A tryptophan set among nonpolar helical side chains marks the binding site on this target, a bacterial DUF2384 domain-containing protein. The binder is a helical minibinder of 90 residues.

Target sequence: MTHAQAIGHANPGEALVITKAAVNAAERLGLNARMLAAVIGVSEATVSRMKRQDHLLERHSKPFELAVLFVRLFRSLDAIVGGDEAVARQWLRNVNLAFGATPLEKITSISGLTDVLAYLDARRALV

Starting binder: SAEEIRSVLREFSEEELRALIEGAERALREGKQTPEDLREAVRKVAEERGVSFEAIAGRVERLIERVGEFNMFDIAILLSNAKKVLREKQ

In silico complex, binder last:
Amino acid sequence: MTHAQAIGHANPGEALVITKAAVNAAERLGLNARMLAAVIGVSEATVSRMKRQDHLLERHSKPFELAVLFVRLFRSLDAIVGGDEAVARQWLRNVNLAFGATPLEKITSISGLTDVLAYLDARRALV
Amino acid sequence: SAEEIRSVLREFSEEELRALIEGAERALREGKQTPEDLREAVRKVAEERGVSFEAIAGRVERLIERVGEFNMFDIAILLSNAKKVLREKQ
């Protein structure tokens, strides 16, 4: 078992780090399980298991890749707002003219997630 | 660019920077998003601190212009840069 995990589908180091980071980012941004599930393409039940550390996102899976992008989104947003969770949560929920929607609505699609990430990366350059 | 923003901020005195910082912090806590909201918050703080808002108004306008299309994020961006410049002066 342990050796198969080291060779096989899960790299416990990366899978654990990204899974925990995605859960933490969601908590910091005020996303419930339904919202996080929509962002990374898993079920709400899977998110619940991730929170209990009963599920790790597999490296090379689509949910793992989306979680990496979501964690990058959080890091950029956090850097811009200087760690102010209230401002970050407000920004996600206010209509942004650049998107014609709330960022929270945008990040539930792959194209929207990459658009918001690009927007944040550009704004982070001003900080 | 961040350097263009910080260049304008370096023209503020320490007292003026502290008024700008506190005004921006109040605006953010109240969920304010517009340039007008920032100006009003800074005006009120400047008055409280004995800092002339009229003396810094032009520089506040240049800061707003340097950010581009202004939204609530941009108050946070100005605040972050103002704190960096204040640290340079200490």

Every structure and outcome here is computed, and none is measured in an experiment.

At the start, the binder's fifth helix supplies most of the interface, placing M72 and F73 against that tryptophan, target W91, and I77 against target I80, L126 and V127. Each round makes substitutions in the running best, initially the starting binder, and only improvements carry forward.

Problem 1. Do F73->I and I77->E together tend to improve or spoil predicted binding?

Solution. They tend to spoil it. Binder F73 lies among target L77, I80, V81, W91, Y119, L120 and R123, with binder I77 covering the adjoining nonpolar patch. The variant cannot be placed reliably. A charge on that patch may be costly, but neither substitution is tested alone.

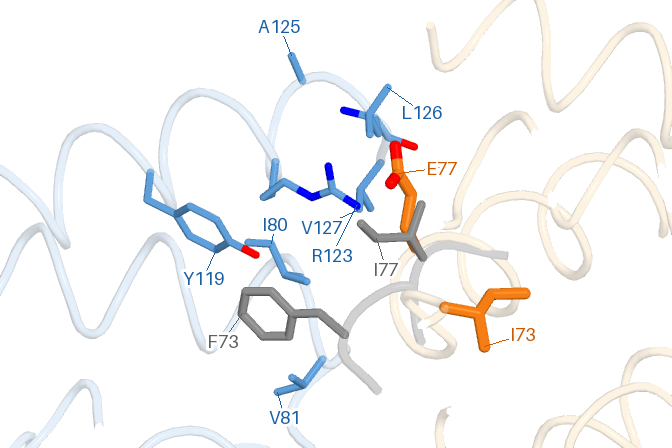
F73->I and I77->E laid onto the earlier pose near target I80, Y119 and L126, with old side chains gray, new ones orange and target residues blue. Here and below, any dashes link polar atoms that lie close in one sampled model; only those that persist from model to model count as bonds in the text.

Problem 2. Does modelled binding get worse or better with A76->L?

Solution. Worse, most likely. Binder A76, on the fifth helix, only grazes target I80 and V81. Leucine may need more room than is available, though there is no dependable pose to confirm this.

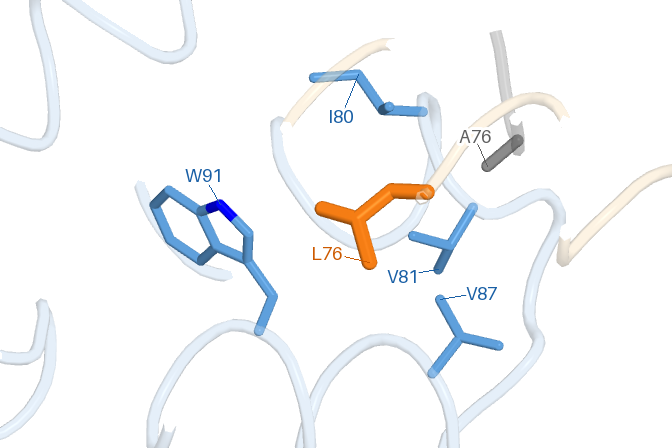
A76->L beside target I80, V81, V87 and W91.

Problem 3. Does binding survive M72->R intact?

Solution. No, it is predicted to weaken. Binder M72 rests against target Q90 and W91, while the arginine variant has no settled position. A charged tip plausibly suits this spot less well than methionine's nonpolar chain.

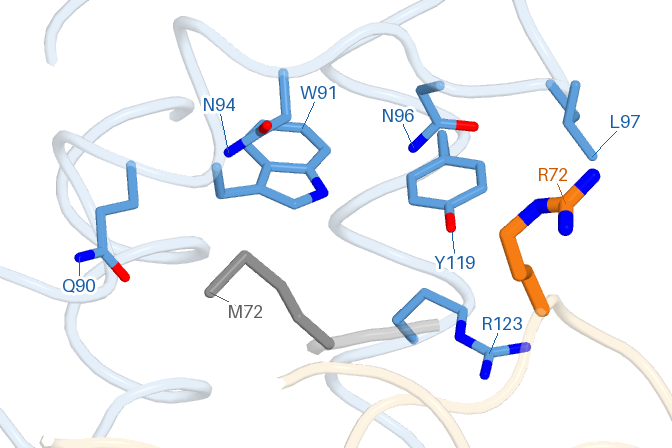
M72->R laid onto the earlier pose, near target Q90 and W91.

Problem 4. Will A2->S let the binder engage the target more strongly?

Solution. No, less strongly in the prediction. Binder A2, on the first helix, touches target L126. Serine adds only a hydroxyl, and with the variant's placement uncertain, the contacts do not explain the loss.

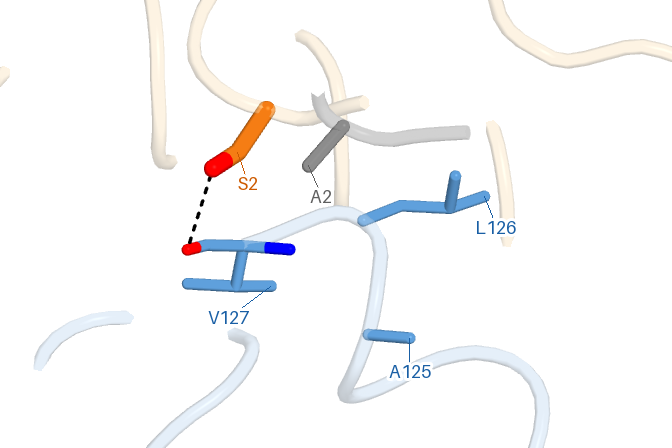
A2->S beside target A125, L126 and V127.

Problem 5. Do R6->Y and L28->T together tend to improve or spoil binding?

Solution. They are predicted to spoil it. Binder R6, on the first helix, brushes target V127, and binder L28, on the second, leans on target V87. No trustworthy pose emerges. Threonine may cover the valine poorly, but the tyrosine could also be responsible.

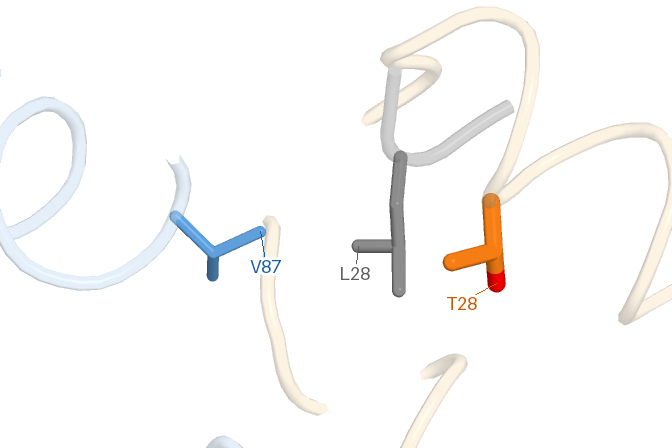
L28->T beside target V87.

Problem 6. Is binding expected to get worse or better with S80->V?

Solution. Better, most likely. Binder S80, on the fifth helix, scarcely reaches target V127, whereas valine nestles against it. Replacing a hydroxyl with nonpolar bulk probably suits that neighbor. This variant becomes the running best.

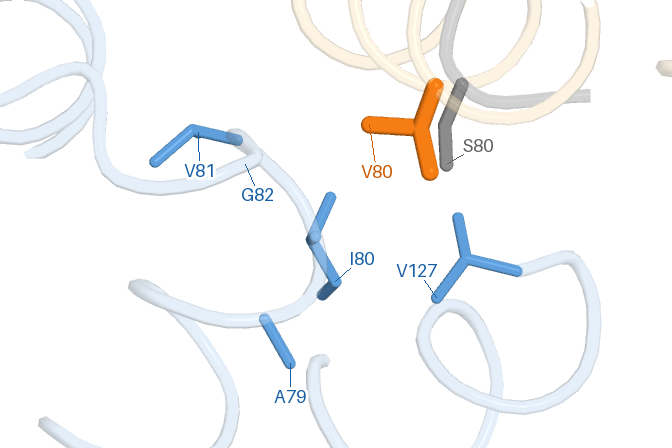
S80->V near target I80, V81 and V127.

Problem 7. Does predicted binding survive N81->L intact?

Solution. No, it weakens sharply. Binder N81, on the fifth helix, hydrogen-bonds to the backbone of target L126. Leucine's side chain cannot make that bond, a likely cause of the loss, although the variant's pose is unresolved.

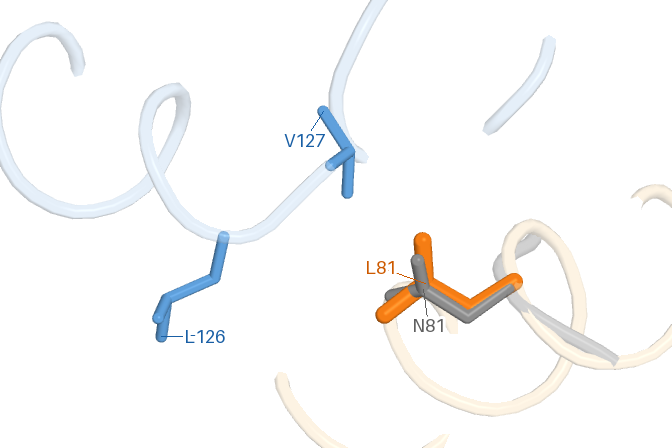
N81->L laid onto the earlier pose, beside target L126 and V127.

Problem 8. Will F73->L let the binder engage the target more strongly?

Solution. Yes, far more strongly, as modelled. Leucine keeps contact with target I80, W91 and R123 while giving up L77, V81, Y119 and L120. The shorter contact list does not explain the gain, though leucine may fit more comfortably than the rigid ring. L73 joins V80 in the running best.

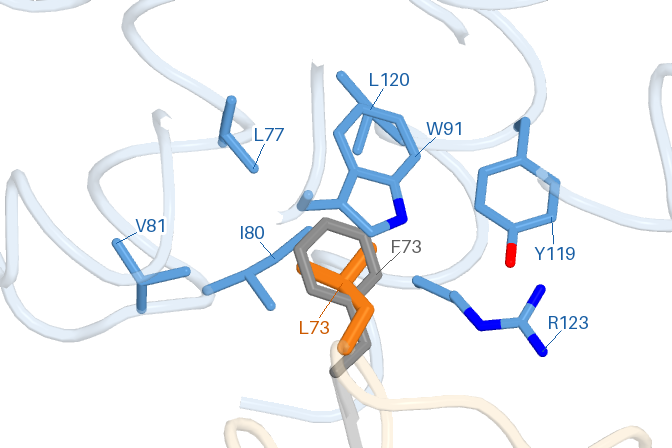
F73->L among target I80, W91, Y119 and R123.

Problem 9. Does A2->M tend to improve or spoil computed binding?

Solution. It tends to spoil it badly. In the running best, A2 touches target L126 and V127, but methionine retains only L126. The long side chain may be awkward to accommodate beside the end of the target chain.

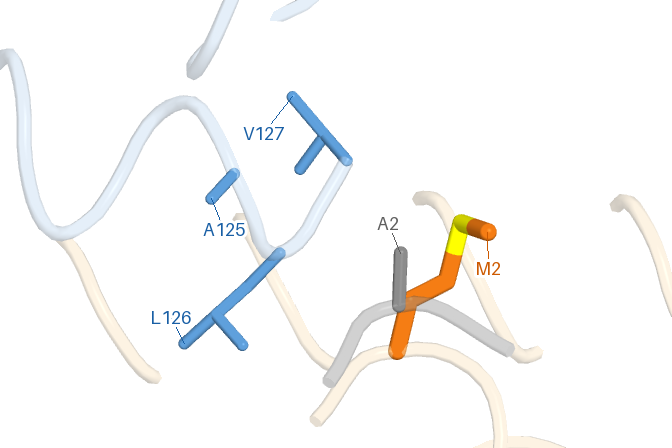
A2->M beside target L126 and V127.

Problem 10. Does predicted binding get worse or better with L28->N?

Solution. Much worse, most likely. Both side chains touch target V87, and binder L73 even gains contact with target L77. The likely difference is chemical, since a polar amide is a poorer partner for valine than leucine is.

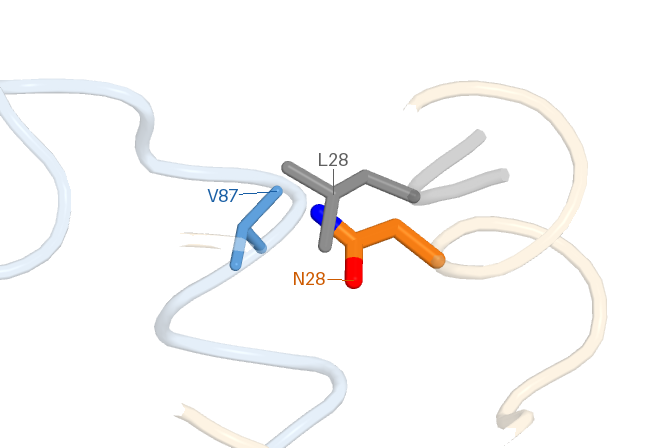
L28->N beside target V87.

Problem 11. Does binding survive L73->G intact?

Solution. No, it is predicted to weaken greatly. Leucine sits against target I80, W91 and R123, while glycine only skims the first two, and binder I77 loses target I80. New hydrogen bonds, from binder Q33 to the target V95 backbone and from the binder V67 backbone to target R123, apparently cannot offset an emptied pocket.

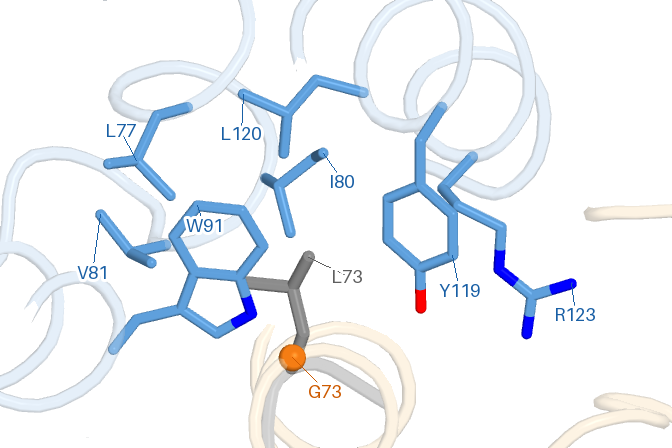
L73->G among target I80, W91 and R123.

Problem 12. Will Q33->F let the binder engage the target more strongly?

Solution. No, less strongly, by prediction. In the running best, loop residue Q33 lightly touches target N94 and V95, and phenylalanine grazes only N94. The ring probably stays exposed at a polar edge, with little packing in return.

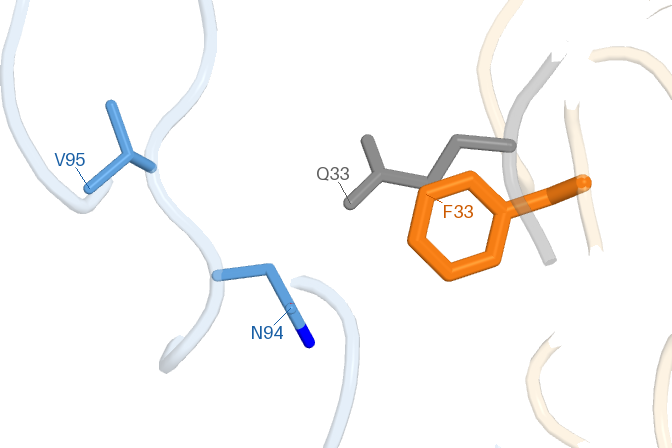
Q33->F near target N94 and V95.

Problem 13. Does L79->R tend to improve or spoil modelled binding?

Solution. It tends to improve it. Binder L79, on the fifth helix, has no consistent target partner. Arginine reaches out to form a salt bridge with target D84 and a hydrogen bond to the target V81 backbone, which plausibly account for the gain. R79 enters the running best.

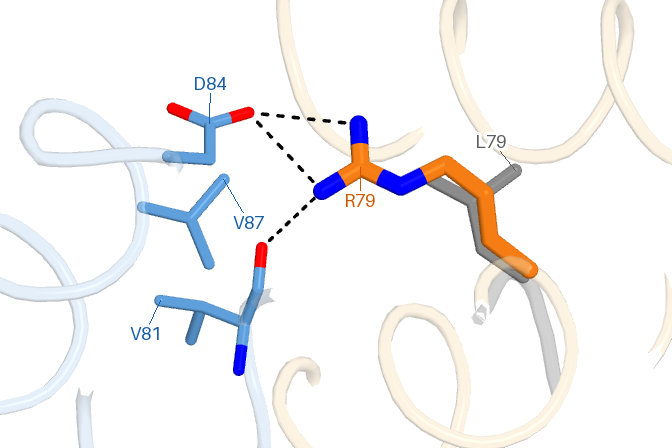
L79->R near target V81, D84 and V87.

Problem 14. On this running best, does predicted binding get worse or better with A2->S?

Solution. Most likely neither. Serine touches target L126 just as alanine does, and the binder keeps A2. The same substitution loses ground in round 4, so its effect seems to depend on the rest of the interface.

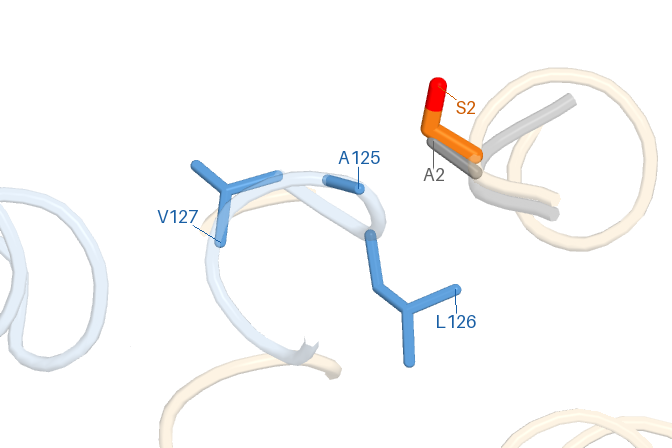
A2->S near target A125, L126 and V127.

Problem 15. Does computed binding survive R79->E intact?

Solution. No, it weakens. Arginine's links to target V81 and D84 disappear, and glutamate finds no lasting partner. Its negative charge is presumably unwelcome near the target's aspartate.

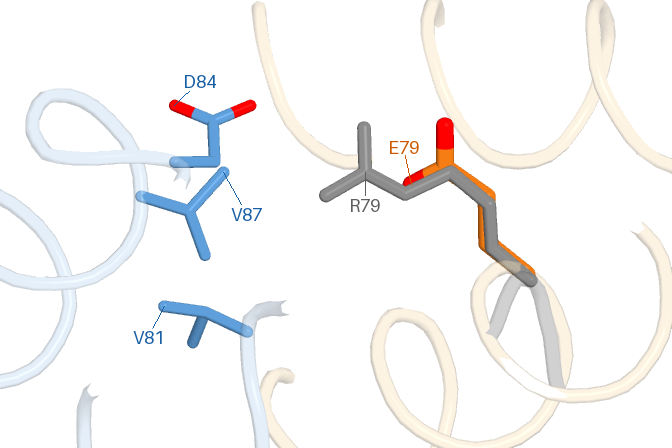
R79->E near target V81 and D84.

Problem 16. Will L73->K let the binder engage the target more strongly?

Solution. No, less strongly in the model. Lysine keeps target W91 and R123 and adds packing and a hydrogen bond with Y119, but loses I80 and brings its positive charge close to R123. Binder M72 trades target W91 for V87, binder I77 loses target R123, and the binder V67 backbone bonds to that arginine. Repulsion and lost nonpolar packing probably outweigh the new bonds.

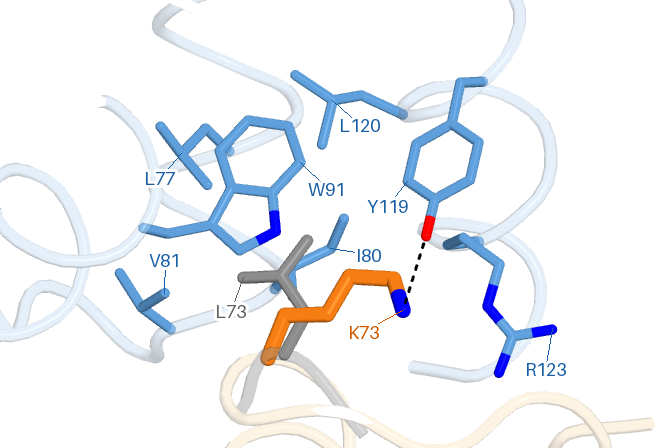
L73->K among target I80, W91, Y119 and R123.

Problem 17. Does A2->V tend to improve or spoil predicted binding?

Solution. It seems to do neither. Valine meets target L126 as alanine does, suggesting that a compact side chain is enough here. The running best retains alanine.

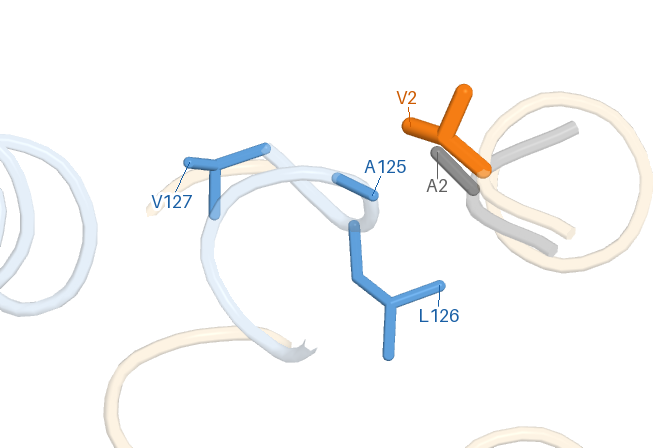
A2->V beside target L126 and V127.

Problem 18. Does modelled binding get worse or better with D74->A and R79->M together?

Solution. Better, most likely. Both fifth-helix positions give up salt bridges, binder D74 with target R123 and binder R79 with target D84, and the bond to the target V81 backbone goes too. Alanine just brushes target R123, methionine just brushes target V81, and binder L73 loses target R123.

Meanwhile, the binder V67 backbone gains a hydrogen bond to target R123, and binder E69 both lies against and hydrogen-bonds to target Y119. This rearrangement may repay the losses, but neither substitution can be credited alone. Both carry forward.

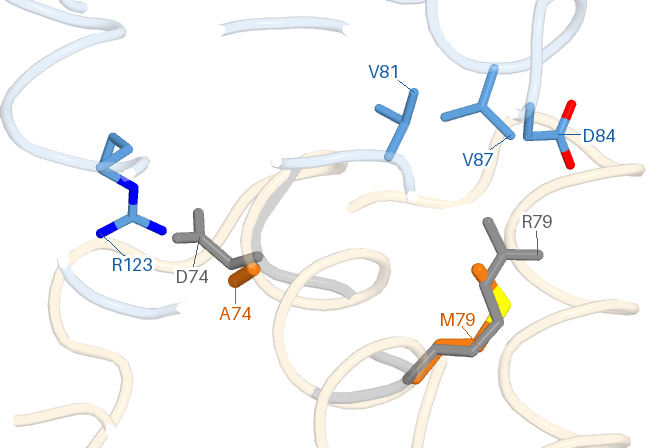
D74->A and R79->M near target V81, D84 and R123.

The best design overall differs from the start by F73->L, D74->A, L79->M and S80->V, and its predicted binding is far better.

Final binder: SAEEIRSVLREFSEEELRALIEGAERALREGKQTPEDLREAVRKVAEERGVSFEAIAGRVERLIERVGEFNMLAIAILMVNAKKVLREKQ

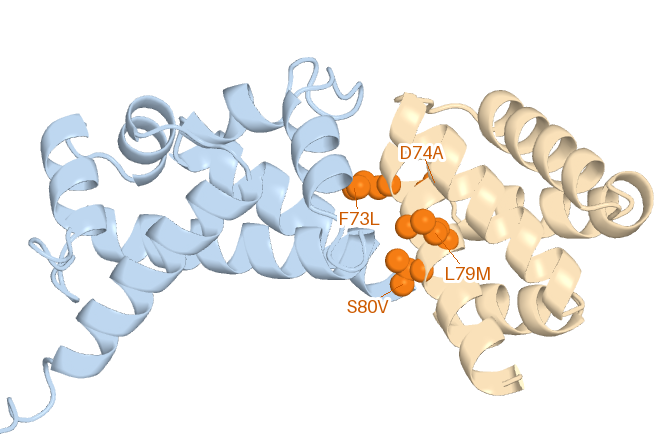
The whole final complex, with the target pale blue, the binder pale orange and side chains that differ from the start as orange spheres.

The predictions favor a nonpolar face on the binder's fifth helix: M72 and L73 against target W91, a small A76 beside target V81, and I77 and V80 against target V127. At binder position 73, leucine outperforms phenylalanine, glycine and lysine. Outside this helix, they favor binder L28 on target V87 and a compact residue at binder position 2, where alanine and valine fare alike and serine depends on context.

Hydrogen bonds border this face in the final model. Binder N81 holds the target L126 backbone, binder R6 and K84 hold the target V127 backbone, and binder V67, E69 and N71 engage target R123 or Y119. Salt bridges appear optional: arginine beats leucine and glutamate at binder position 79, yet methionine there, paired with A74, does better still.

The predictions argue against positive charge at binder positions 72 and 73, leucine at 76 or 81, methionine at 2, a polar amide at 28 and phenylalanine at 33.